# Reading a Nanobody Interface, One Edit at a Time

The target is a thiamine pyrophosphate enzyme TPP-binding domain-containing protein from Chloroflexota. The binder is a nanobody, a single antibody domain that reaches its target mainly through three loops, CDR1, CDR2 and CDR3. Every structure and outcome here is computed, not measured, so each statement about binding is a forecast from a model.

Target sequence: MDRFEATQWLVAHLTDQPVISNLGPATGDLFVAGDRPLNFYMWGALGVTSAVGLGVALATPDRKVLILDGDGSLLMGLGTLATIADQAPKNLVHIVWDNSQWAETGGQPTHTATVADLAAIARGAGVGKALRVERLEEFQEAVRRALQEDGPWCIVARIQERGRKGFPPNEPEANLLTFRRALKSS

Starting design: QVQLVESGGGLVQAGGSLRLSCAASGLVSILAAMGWFRQAPGKEREFVAAILPGDLTFYADSVKGRFTISRDNSKNTQYLQMNSLKPEDTAVYYCAASRIATHSDREEYDYWGQGTQVTVSS

Predicted structure:
């Protein structure tokens, strides 16, 4: 599926849900699709997006929290899947964009192109609601279910590599303050 | 390899019920998802229902509330309970299985049964 089209649909179906997006194309697509006070754009270290999203979900249990993760970033932080399963946050929706390449590193192949099945890995770590989606319609149905039903969910979405259309300003301090304020306003 | 064998098809009157069974044999430990597809004469094969790990289920809109997918892991068998059957449900029903946790994309299903005919008369 096209990640930007999926992201446009996703933003159109959010209201009060915080979104934590992985560094790279996921952040670019989210920013262009709809910048919101409840979007937190990860800058810096790879492999920590899911851990930050878990922390937000635990701090705001009364609303769904979405992670827009990359396949390479999740592979670098696989241990977080076991922590997610152990903490069992009912409000966590973990979306993983799987392009079989790590676009931030110049399109190098990831392990998912040959051997790794991230949905099976998440299930093996104890995340029971883990699935892979190939088509936009499948993604939309899985997300509709995840927004209404208890998690944690891990939705591995198979995407085709595309260039980014734009990117948020490199102002992580301003983003953090806006995000914190928006979390408290509900 | 994995083999899938459907049973339970037949003729039923509109408003009736039917239960399909699909027994999986061979290397069943590699399967993550199981599902049902159907094909009416002159039409493309369409998604009906899927069951994923943790008993996570998905249904086509046309069958929601009428059909229930389930499984018995001790028998490597899945079931499709079809209630409130309509003439539009008339098709060959195919059991399918995938090595990945997929739901409605038929291209992601690796293994297929031979099909069982379901005919719903008015």
């Amino acid at each position: 599926m096209d990640r930007f089209e999926a992201t446009q649909w996703l933003v159109a179906h959010l209201t009060d849900q915080p979104v934590i997006s992985n560094l790279g194309p996921a952040t670019g697509d989210l920013f262009v699709a709809g910048d919101r006070p409840l979007n937190f754009y990860m800058w810096g270290a790879l492999g920590v997006t899911s851990a930050v999203g878990l922390g937000v979900a635990l701090a705001t249990p009364d609303r769904k929290v979405l992670i827009l993760d990359g396949d390479g970033s999740l592979l670098m932080g696989l241990g977080t899947l076991a922590t997610i399963a152990d903490q069992a946050p009912k409000n966590l929706v973990h979306i993983v964009w799987d392009n079989s390449q790590w676009a931030e590193t110049g399109g190098q192949p990831t392990h998912t192109a040959t051997v790794a099945d991230l949905a099976a890995i998440a299930r093996g770590a104890g995340v029971g609601k883990a699935l892979r989606v190939e088509r936009l319609e499948e993604f939309q149905e899985a997300v509709r279910r995840a927004l209404q039903e208890d998690g944690p969910w891990c939705i591995v979405a198979r995407i085709q590599e595309r260039g980014r259309k734009g990117f948020p300003p490199n102002e992580p301090e301003a983003n953090l303050l806006t995000f914190r304020r928006a979390l408290k306003s509900s | 390899q994995v083999q899938l064998v459907e049973s339970g098809g037949g003729l039923v009157q509109a408003g009736g019920s039917l239960r399909l069974s699909c027994a999986a044999s061979g290397l069943v430990s590699i399967l993550a998802a199981m599902g049902w597809f159907r094909q009416a004469p002159g039409k493309e094969r369409e998604f009906v229902a899927a069951i994923l790990p943790g008993d996570l289920t998905f249904y086509a809109d046309s069958v929601k509330g009428r059909f229930t997918i389930s499984r018995d892991n001790s028998k490597n068998t899945q079931y499709l309970q079809m209630n409130s059957l309509k003439p539009e449900d008339t098709a060959v029903y195919y059991c399918a299985a995938s090595r990945i946790a997929t739901h409605s994309d038929r291209e992601e299903y690796d293994y297929w049964g031979q099909g069982t005919q379901v005919t719903v008369s008015s």

Residues are numbered sequentially along each chain, not by an antibody scheme.

In the starting model, the binder's CDR2 and CDR3 share the work. From CDR2, Leu52 and Phe58 rest against the target's Leu131, with Phe58 also touching the target's Glu141. Leu56 lies on the target's Trp153, Pro53 covers the target's Arg123, and the backbone of Thr57 hydrogen-bonds to the target's Arg145. Just outside the loop, the binder's Lys64 forms a salt bridge with the target's Glu141.

From CDR3, Ala101 touches the target's Leu131 and pairs backbone to backbone with the target's Arg132. His103, Ser104, Asp105 and Glu108 meet a strongly charged stretch of the target that includes Glu134, Arg135 and Glu138. Binder residues Asp105 and Glu108 are negative themselves, and each sits near a target glutamate.

Each trial edits the running best, and an edit is carried forward only if it comes out ahead.

## Trial 1: Ile100Leu

The edit is Ile100Leu, in CDR3. It leaves the prediction about level, and the starting design remains the running best. Ile100 only grazes the target's Asp117 and Arg132, while Leu100 settles against Arg132. Elsewhere, the binder's Glu108 gains a salt bridge with the target's Arg132, but His103 loses its side-chain hydrogen bond to the backbone of the target's Glu138, and Asp105 comes close to the like-charged Glu134. These gains and losses may roughly cancel.

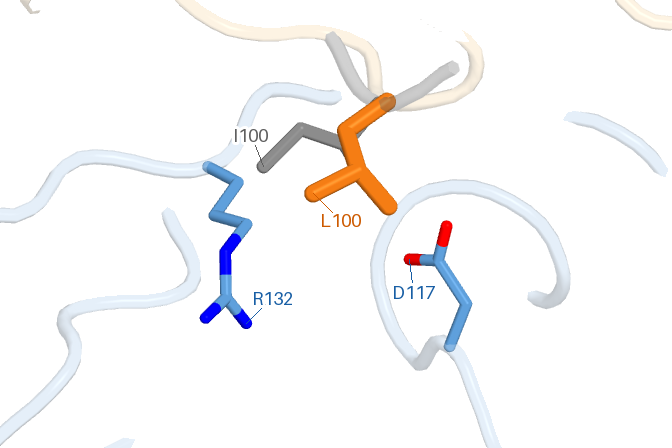
Ile100Leu, with the old side chain in gray, the new one in orange, and the target's Asp117 and Arg132 in blue. Throughout, dashed lines are the polar contacts of just the one model drawn; only those that persist from model to model count as bonds in the text.

## Trial 2: Phe58Arg

The edit is Phe58Arg, in CDR2. It is expected to hurt badly, and the starting design stays the running best. Phe58 lies against the target's Leu131 and Glu141; with Arg58, the model finds no placement it can trust. A likely reason is that a charged chain is a poor replacement for an aromatic ring beside Leu131, even with a glutamate nearby.

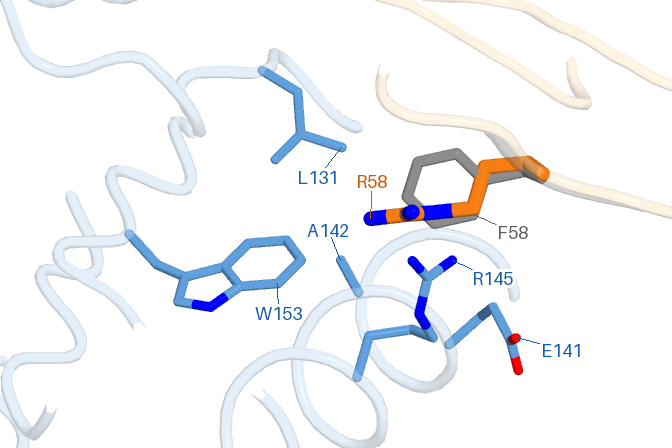
Phe58Arg laid onto the earlier design's pose, near the target's Leu131, Glu141, Ala142, Arg145 and Trp153.

## Trial 3: His103Phe

The edit is His103Phe, in CDR3. The modelled interface improves greatly, and His103Phe is carried forward into a new running best. His103 touches the target's Glu138 and hydrogen-bonds to its backbone. Phe103 gives up that bond but reaches across the target's Leu131, Glu138 and Glu141. The nonpolar ring probably gains from meeting Leu131. Nearby, the binder's Ser104 picks up a side-chain hydrogen bond to the target's Glu138, while Asp105 now sits near Glu134 as well as Glu138.

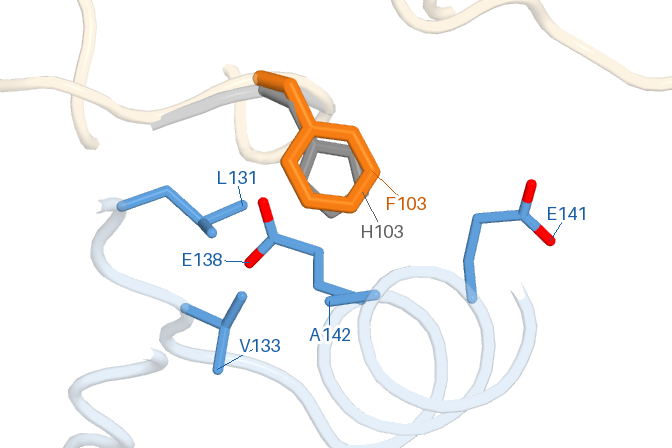
His103Phe beside the target's Leu131, Val133, Glu138, Glu141 and Ala142.

## Trial 4: Arg99Thr

The edit is Arg99Thr, near the start of CDR3. The prediction hardly moves, and the running best is unchanged. Neither Arg99 nor Thr99 holds a lasting contact with the target, which fits the flat result. The one recorded shift is that the binder's Asp105 is no longer close to the target's Glu134, and this brings no visible benefit.

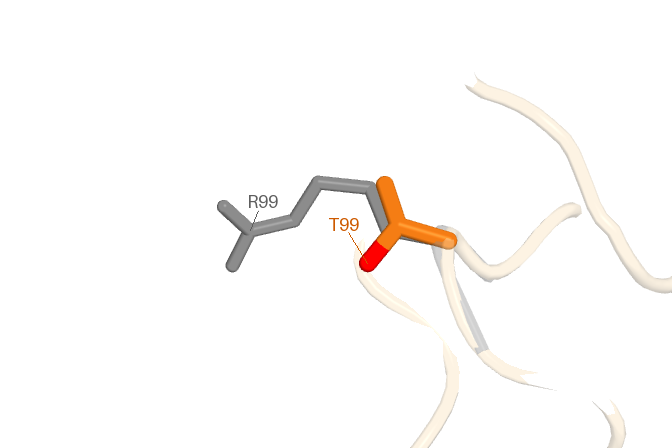
Arg99Thr, with no target residue close enough to be drawn.

## Trial 5: Ser104Asp/Asp105Arg

The edits are Ser104Asp/Asp105Arg, neighbors in CDR3. Together they come out far behind in the prediction, so the running best stands. Beforehand, both residues hydrogen-bond through their backbones to the target's Glu138; Ser104 adds a side-chain bond to the same glutamate, and Asp105 packs against the target's Arg135. Afterwards, neither new residue has a dependable position. Asp104 would bring negative charge towards Glu138, which may contribute, but the pair cannot show which edit does the damage.

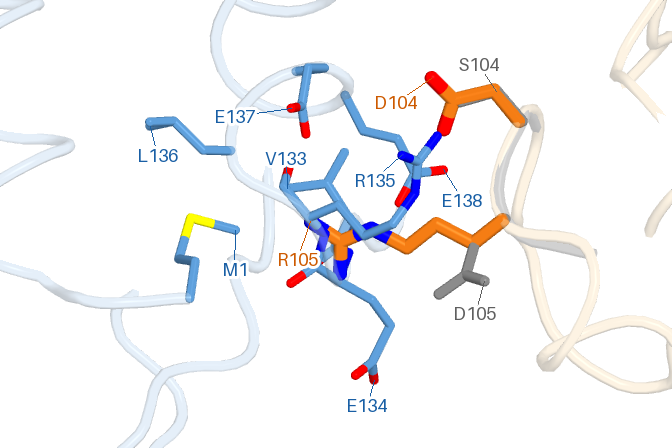
Ser104Asp/Asp105Arg laid onto the earlier design's pose, near the target's Glu134, Arg135 and Glu138.

## Trial 6: Met34Leu

The edit is Met34Leu, in CDR1. It makes no real difference to the prediction, and the running best is kept. Met34 has no steady contact with the target, and neither does Leu34. Exchanging one nonpolar side chain for another away from the interface plausibly leaves binding alone.

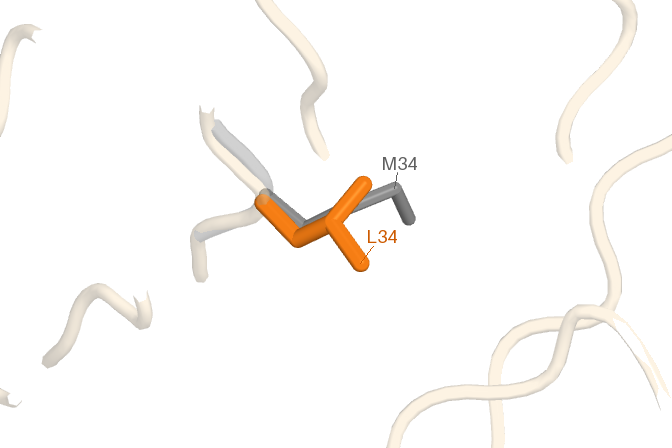
Met34Leu, with no target residue near enough to be drawn.

## Trial 7: Ser98Ala

The edit is Ser98Ala, at the base of CDR3. The modelled interface neither improves nor deteriorates noticeably, and the running best carries on. Ser98 makes no steady contact with the target, nor does Ala98. The small polar group lost here was doing no visible work at the interface, which is probably why nothing changes.

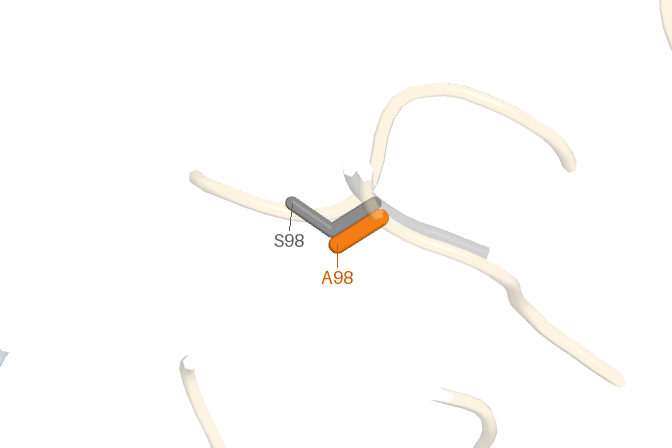
Ser98Ala, with no target residue within drawing distance.

## Trial 8: Phe58Lys/Phe103Tyr

The edits are Phe58Lys in CDR2 and Phe103Tyr in CDR3. The combination is expected to hurt severely, and the running best remains. Both phenylalanines lie on the target's Leu131 and Glu141, and Phe103 also touches Glu138. Neither replacement can be placed with confidence. Lys58 again puts a charge where an aromatic ring had been, a change that already hurts on its own with arginine. What Tyr103 contributes is unknown.

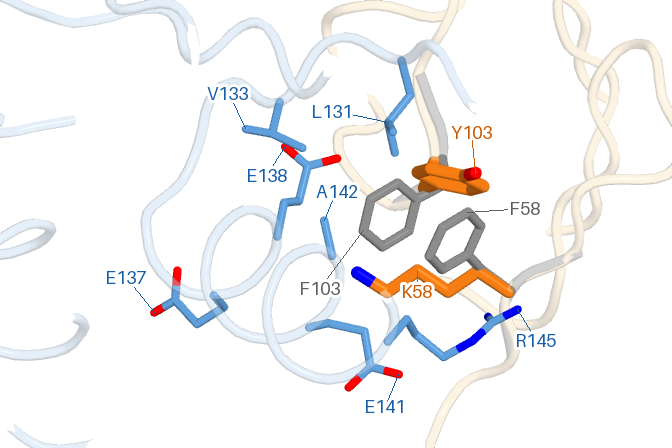
Phe58Lys/Phe103Tyr laid onto the earlier design's pose, near the target's Leu131, Glu138, Glu141 and Arg145.

## Trial 9: Ala101Val/Phe103Gly

The edits are Ala101Val/Phe103Gly, both in CDR3. The modelled interface deteriorates sharply, and the running best does not change. Ala101 touches the target's Leu131 and pairs backbone to backbone with Arg132, while Phe103 covers Leu131, Glu138 and Glu141. The model offers no reliable arrangement for Val101 or Gly103. Glycine has no side chain to replace the lost ring, a plausible part of the problem, though Val101 may share the blame.

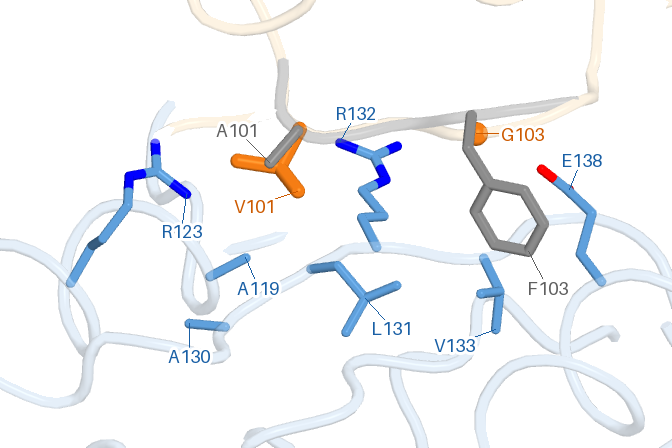
Ala101Val/Phe103Gly laid onto the earlier design's pose, near the target's Leu131, Arg132 and Glu138.

## Trial 10: Ala101Lys/Phe103Leu

The edits are Ala101Lys/Phe103Leu, at the same two CDR3 positions. They fall far behind in the prediction, leaving the running best in place. The contacts at stake are again those of Ala101 with the target's Leu131 and Arg132, and of Phe103 with Leu131, Glu138 and Glu141. No trustworthy placement emerges for either new residue. Lys101 would bring a long, positive chain close to the target's Arg132, which may be unfavorable, but the effect of Leu103 cannot be separated from it.

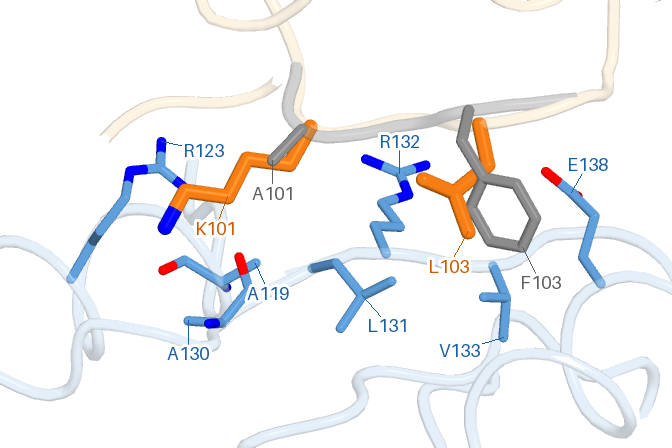
Ala101Lys/Phe103Leu laid onto the earlier design's pose, near the target's Arg123, Leu131, Arg132 and Glu138.

## Trial 11: Leu56Asp/Phe103Leu

The edits are Leu56Asp in CDR2 and Phe103Leu in CDR3. This pair, too, is expected to hurt a great deal, and the running best holds. Leu56 lies on the target's Trp153, and Phe103 spans Leu131, Glu138 and Glu141; both replacements lose any confident position. Asp56 would set a charged group against an aromatic surface, a likely cost. Leu103 now appears in two failing pairs, which is suggestive but does not isolate it.

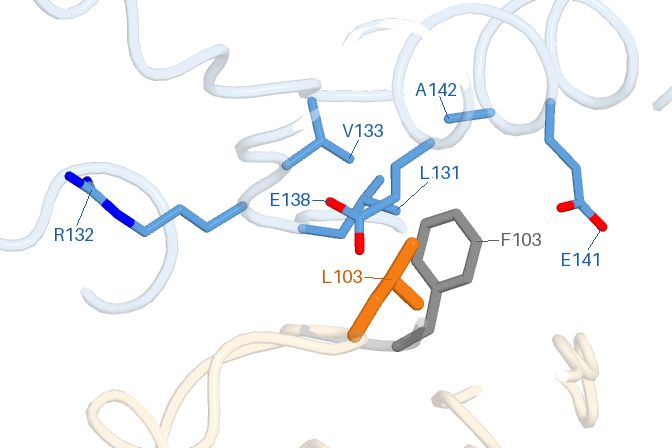
Phe103Leu, one of this trial's two edits, near the target's Leu131, Glu138 and Glu141.

## Trial 12: Leu52Phe

The edit is Leu52Phe, in CDR2. It comes out well behind in the prediction, and the running best is retained. Leu52 lies against the target's Leu131, whereas Phe52 gets no believable pose. Since both side chains are nonpolar, size is the likelier issue: the bulkier ring may not fit where leucine does.

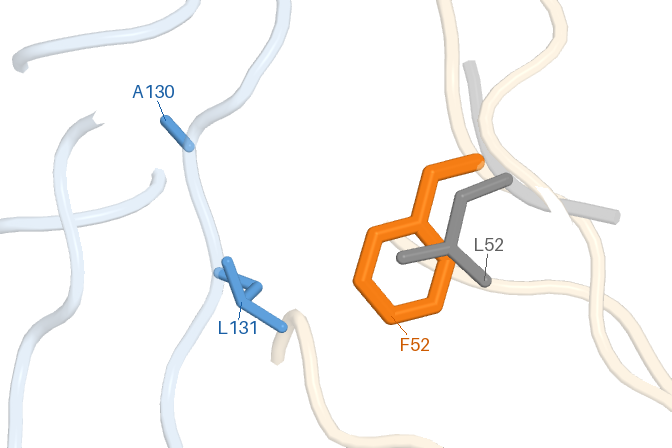
Leu52Phe beside the target's Ala130 and Leu131.

## Trial 13: Phe58Trp

The edit is Phe58Trp, in CDR2. The prediction stays about even, so the running best is not replaced. Trp58 keeps the contacts with the target's Leu131 and Glu141 and adds Ala142, Arg145 and Trp153. In exchange, the binder's Leu52 and Ala101 lose their contacts with Leu131, and Asp105 is no longer close to Glu134. The larger aromatic ring seems to gain surface at its neighbors' expense.

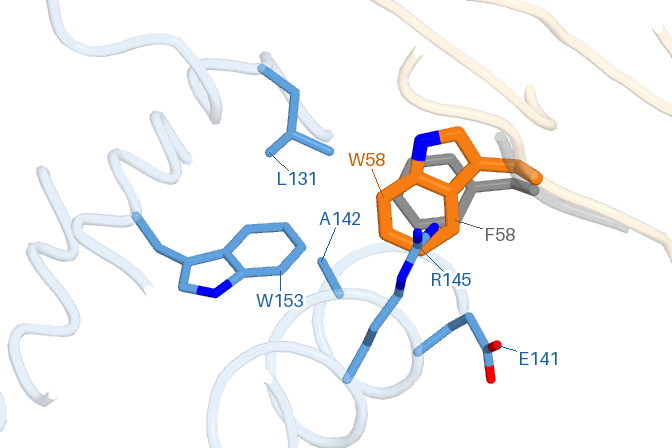
Phe58Trp beside the target's Leu131, Glu141, Ala142, Arg145 and Trp153.

## Trial 14: Asp105Tyr

The edit is Asp105Tyr, in CDR3. It is expected neither to help nor to hurt appreciably, and the running best stays put. Asp105 packs against the target's Arg135 with two like-charged glutamates, Glu134 and Glu138, close by. Tyr105 rests on Glu134 and Arg135 and keeps the backbone hydrogen bond to Glu138, while the binder's Ala101 loses its contact with Leu131. Removing the negative charge may ease repulsion, but that alone brings no predicted gain here.

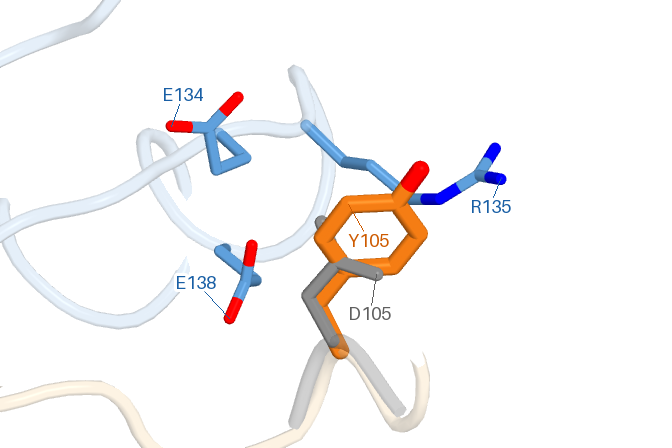
Asp105Tyr beside the target's Glu134, Arg135 and Glu138.

## Trial 15: Phe103Val/Glu108Pro

The edits are Phe103Val/Glu108Pro, both in CDR3. The modelled interface deteriorates heavily, and the running best is untouched. Phe103 covers the target's Leu131, Glu138 and Glu141, while Glu108 packs against Glu134 despite their matching charges. Neither Val103 nor Pro108 finds a secure place. Valine is smaller than phenylalanine and probably covers less of the target, but the proline could be equally responsible.

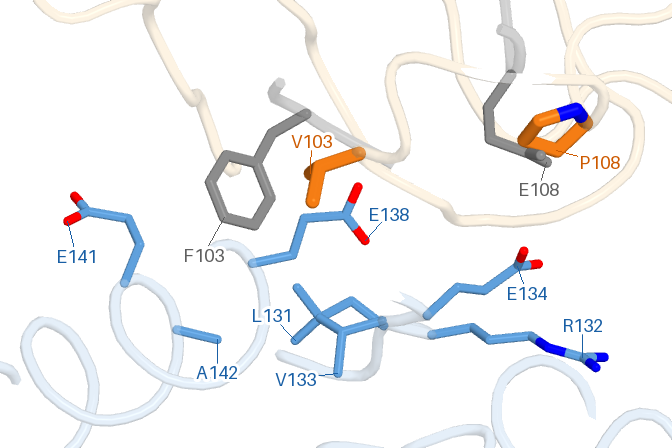
Phe103Val/Glu108Pro near the target's Leu131, Glu134, Glu138 and Glu141.

## Trial 16: Asp105Asn/Glu108Arg

The edits are Asp105Asn/Glu108Arg, both in CDR3. Together they come out plainly ahead in the prediction and are carried forward as the new running best. Asn105 keeps its packing on the target's Arg135 and its backbone hydrogen bond to Glu138, and adds hydrogen bonds to Glu134 and Arg135. Arg108 still packs on Glu134 but now forms a salt bridge with it, at the price of sitting near the like-charged Arg158. The binder's Ser104 loses its side-chain bond to Glu138. Replacing repulsion with attraction at Glu134 probably helps, though the two edits are never tested apart.

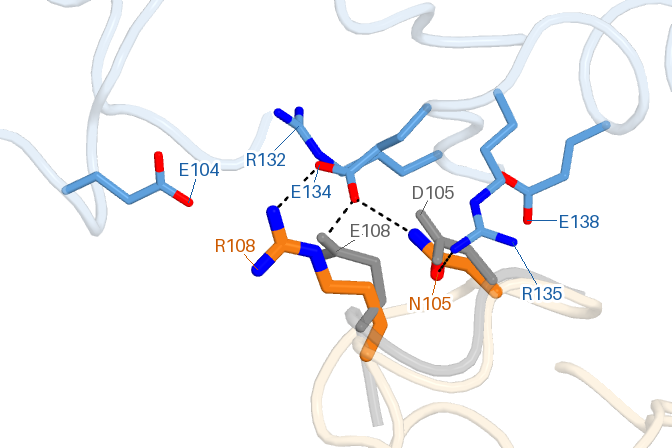
Asp105Asn/Glu108Arg beside the target's Arg132, Glu134, Arg135 and Glu138.

## The design that comes out on top

The overall best is the starting design with His103Phe/Asp105Asn/Glu108Arg, and it is predicted to be far better than the start.

Final design: QVQLVESGGGLVQAGGSLRLSCAASGLVSILAAMGWFRQAPGKEREFVAAILPGDLTFYADSVKGRFTISRDNSKNTQYLQMNSLKPEDTAVYYCAASRIATFSNRERYDYWGQGTQVTVSS

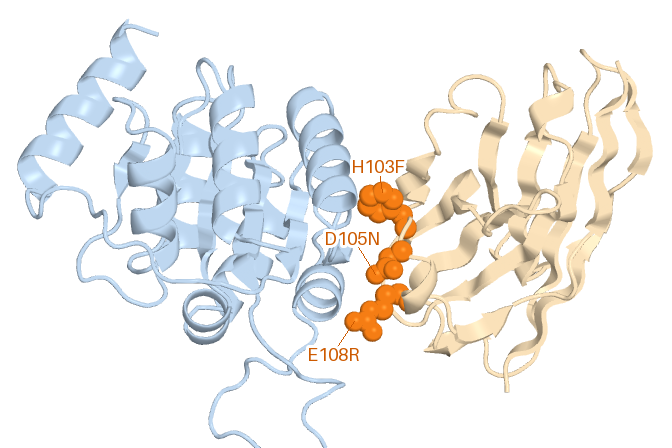
The whole final complex, with the target in pale blue, the binder in pale orange, and the side chains that differ from the start as orange spheres.

## What this target wants from a binder

The predictions favor a binder that covers the target's Leu131 with nonpolar side chains and answers the charges around it.

At the nonpolar center, position 103 is best served by phenylalanine, which beats histidine in a direct comparison. Tyrosine, leucine, valine and glycine all appear there in failing designs, but always beside a second edit, so the case against them is incomplete. Position 58 calls for an aromatic ring: phenylalanine and tryptophan rank alike, while arginine fails alone. Position 52 favors leucine over the larger phenylalanine. Leucine at 56 suits the target's Trp153, and aspartate there is doubtful, though tested only in a pair. Alanine at 101 is the safe choice, since valine and lysine fail only in company.

Along the charged edge, the predictions favor asparagine at 105 together with arginine at 108, facing the target's Glu134 and Arg135. Tyrosine at 105 is tolerated, so losing the negative charge there is not enough by itself. Serine at 104 is worth keeping, given the failure of the pair that alters it. Lys64 pairs with the target's Glu141 and is never varied.

The main things to avoid are a charged side chain at 58 and extra bulk at 52. Positions 34, 98 and 99 make no steady contact, and the single edits tried there change little, so they offer little leverage on binding.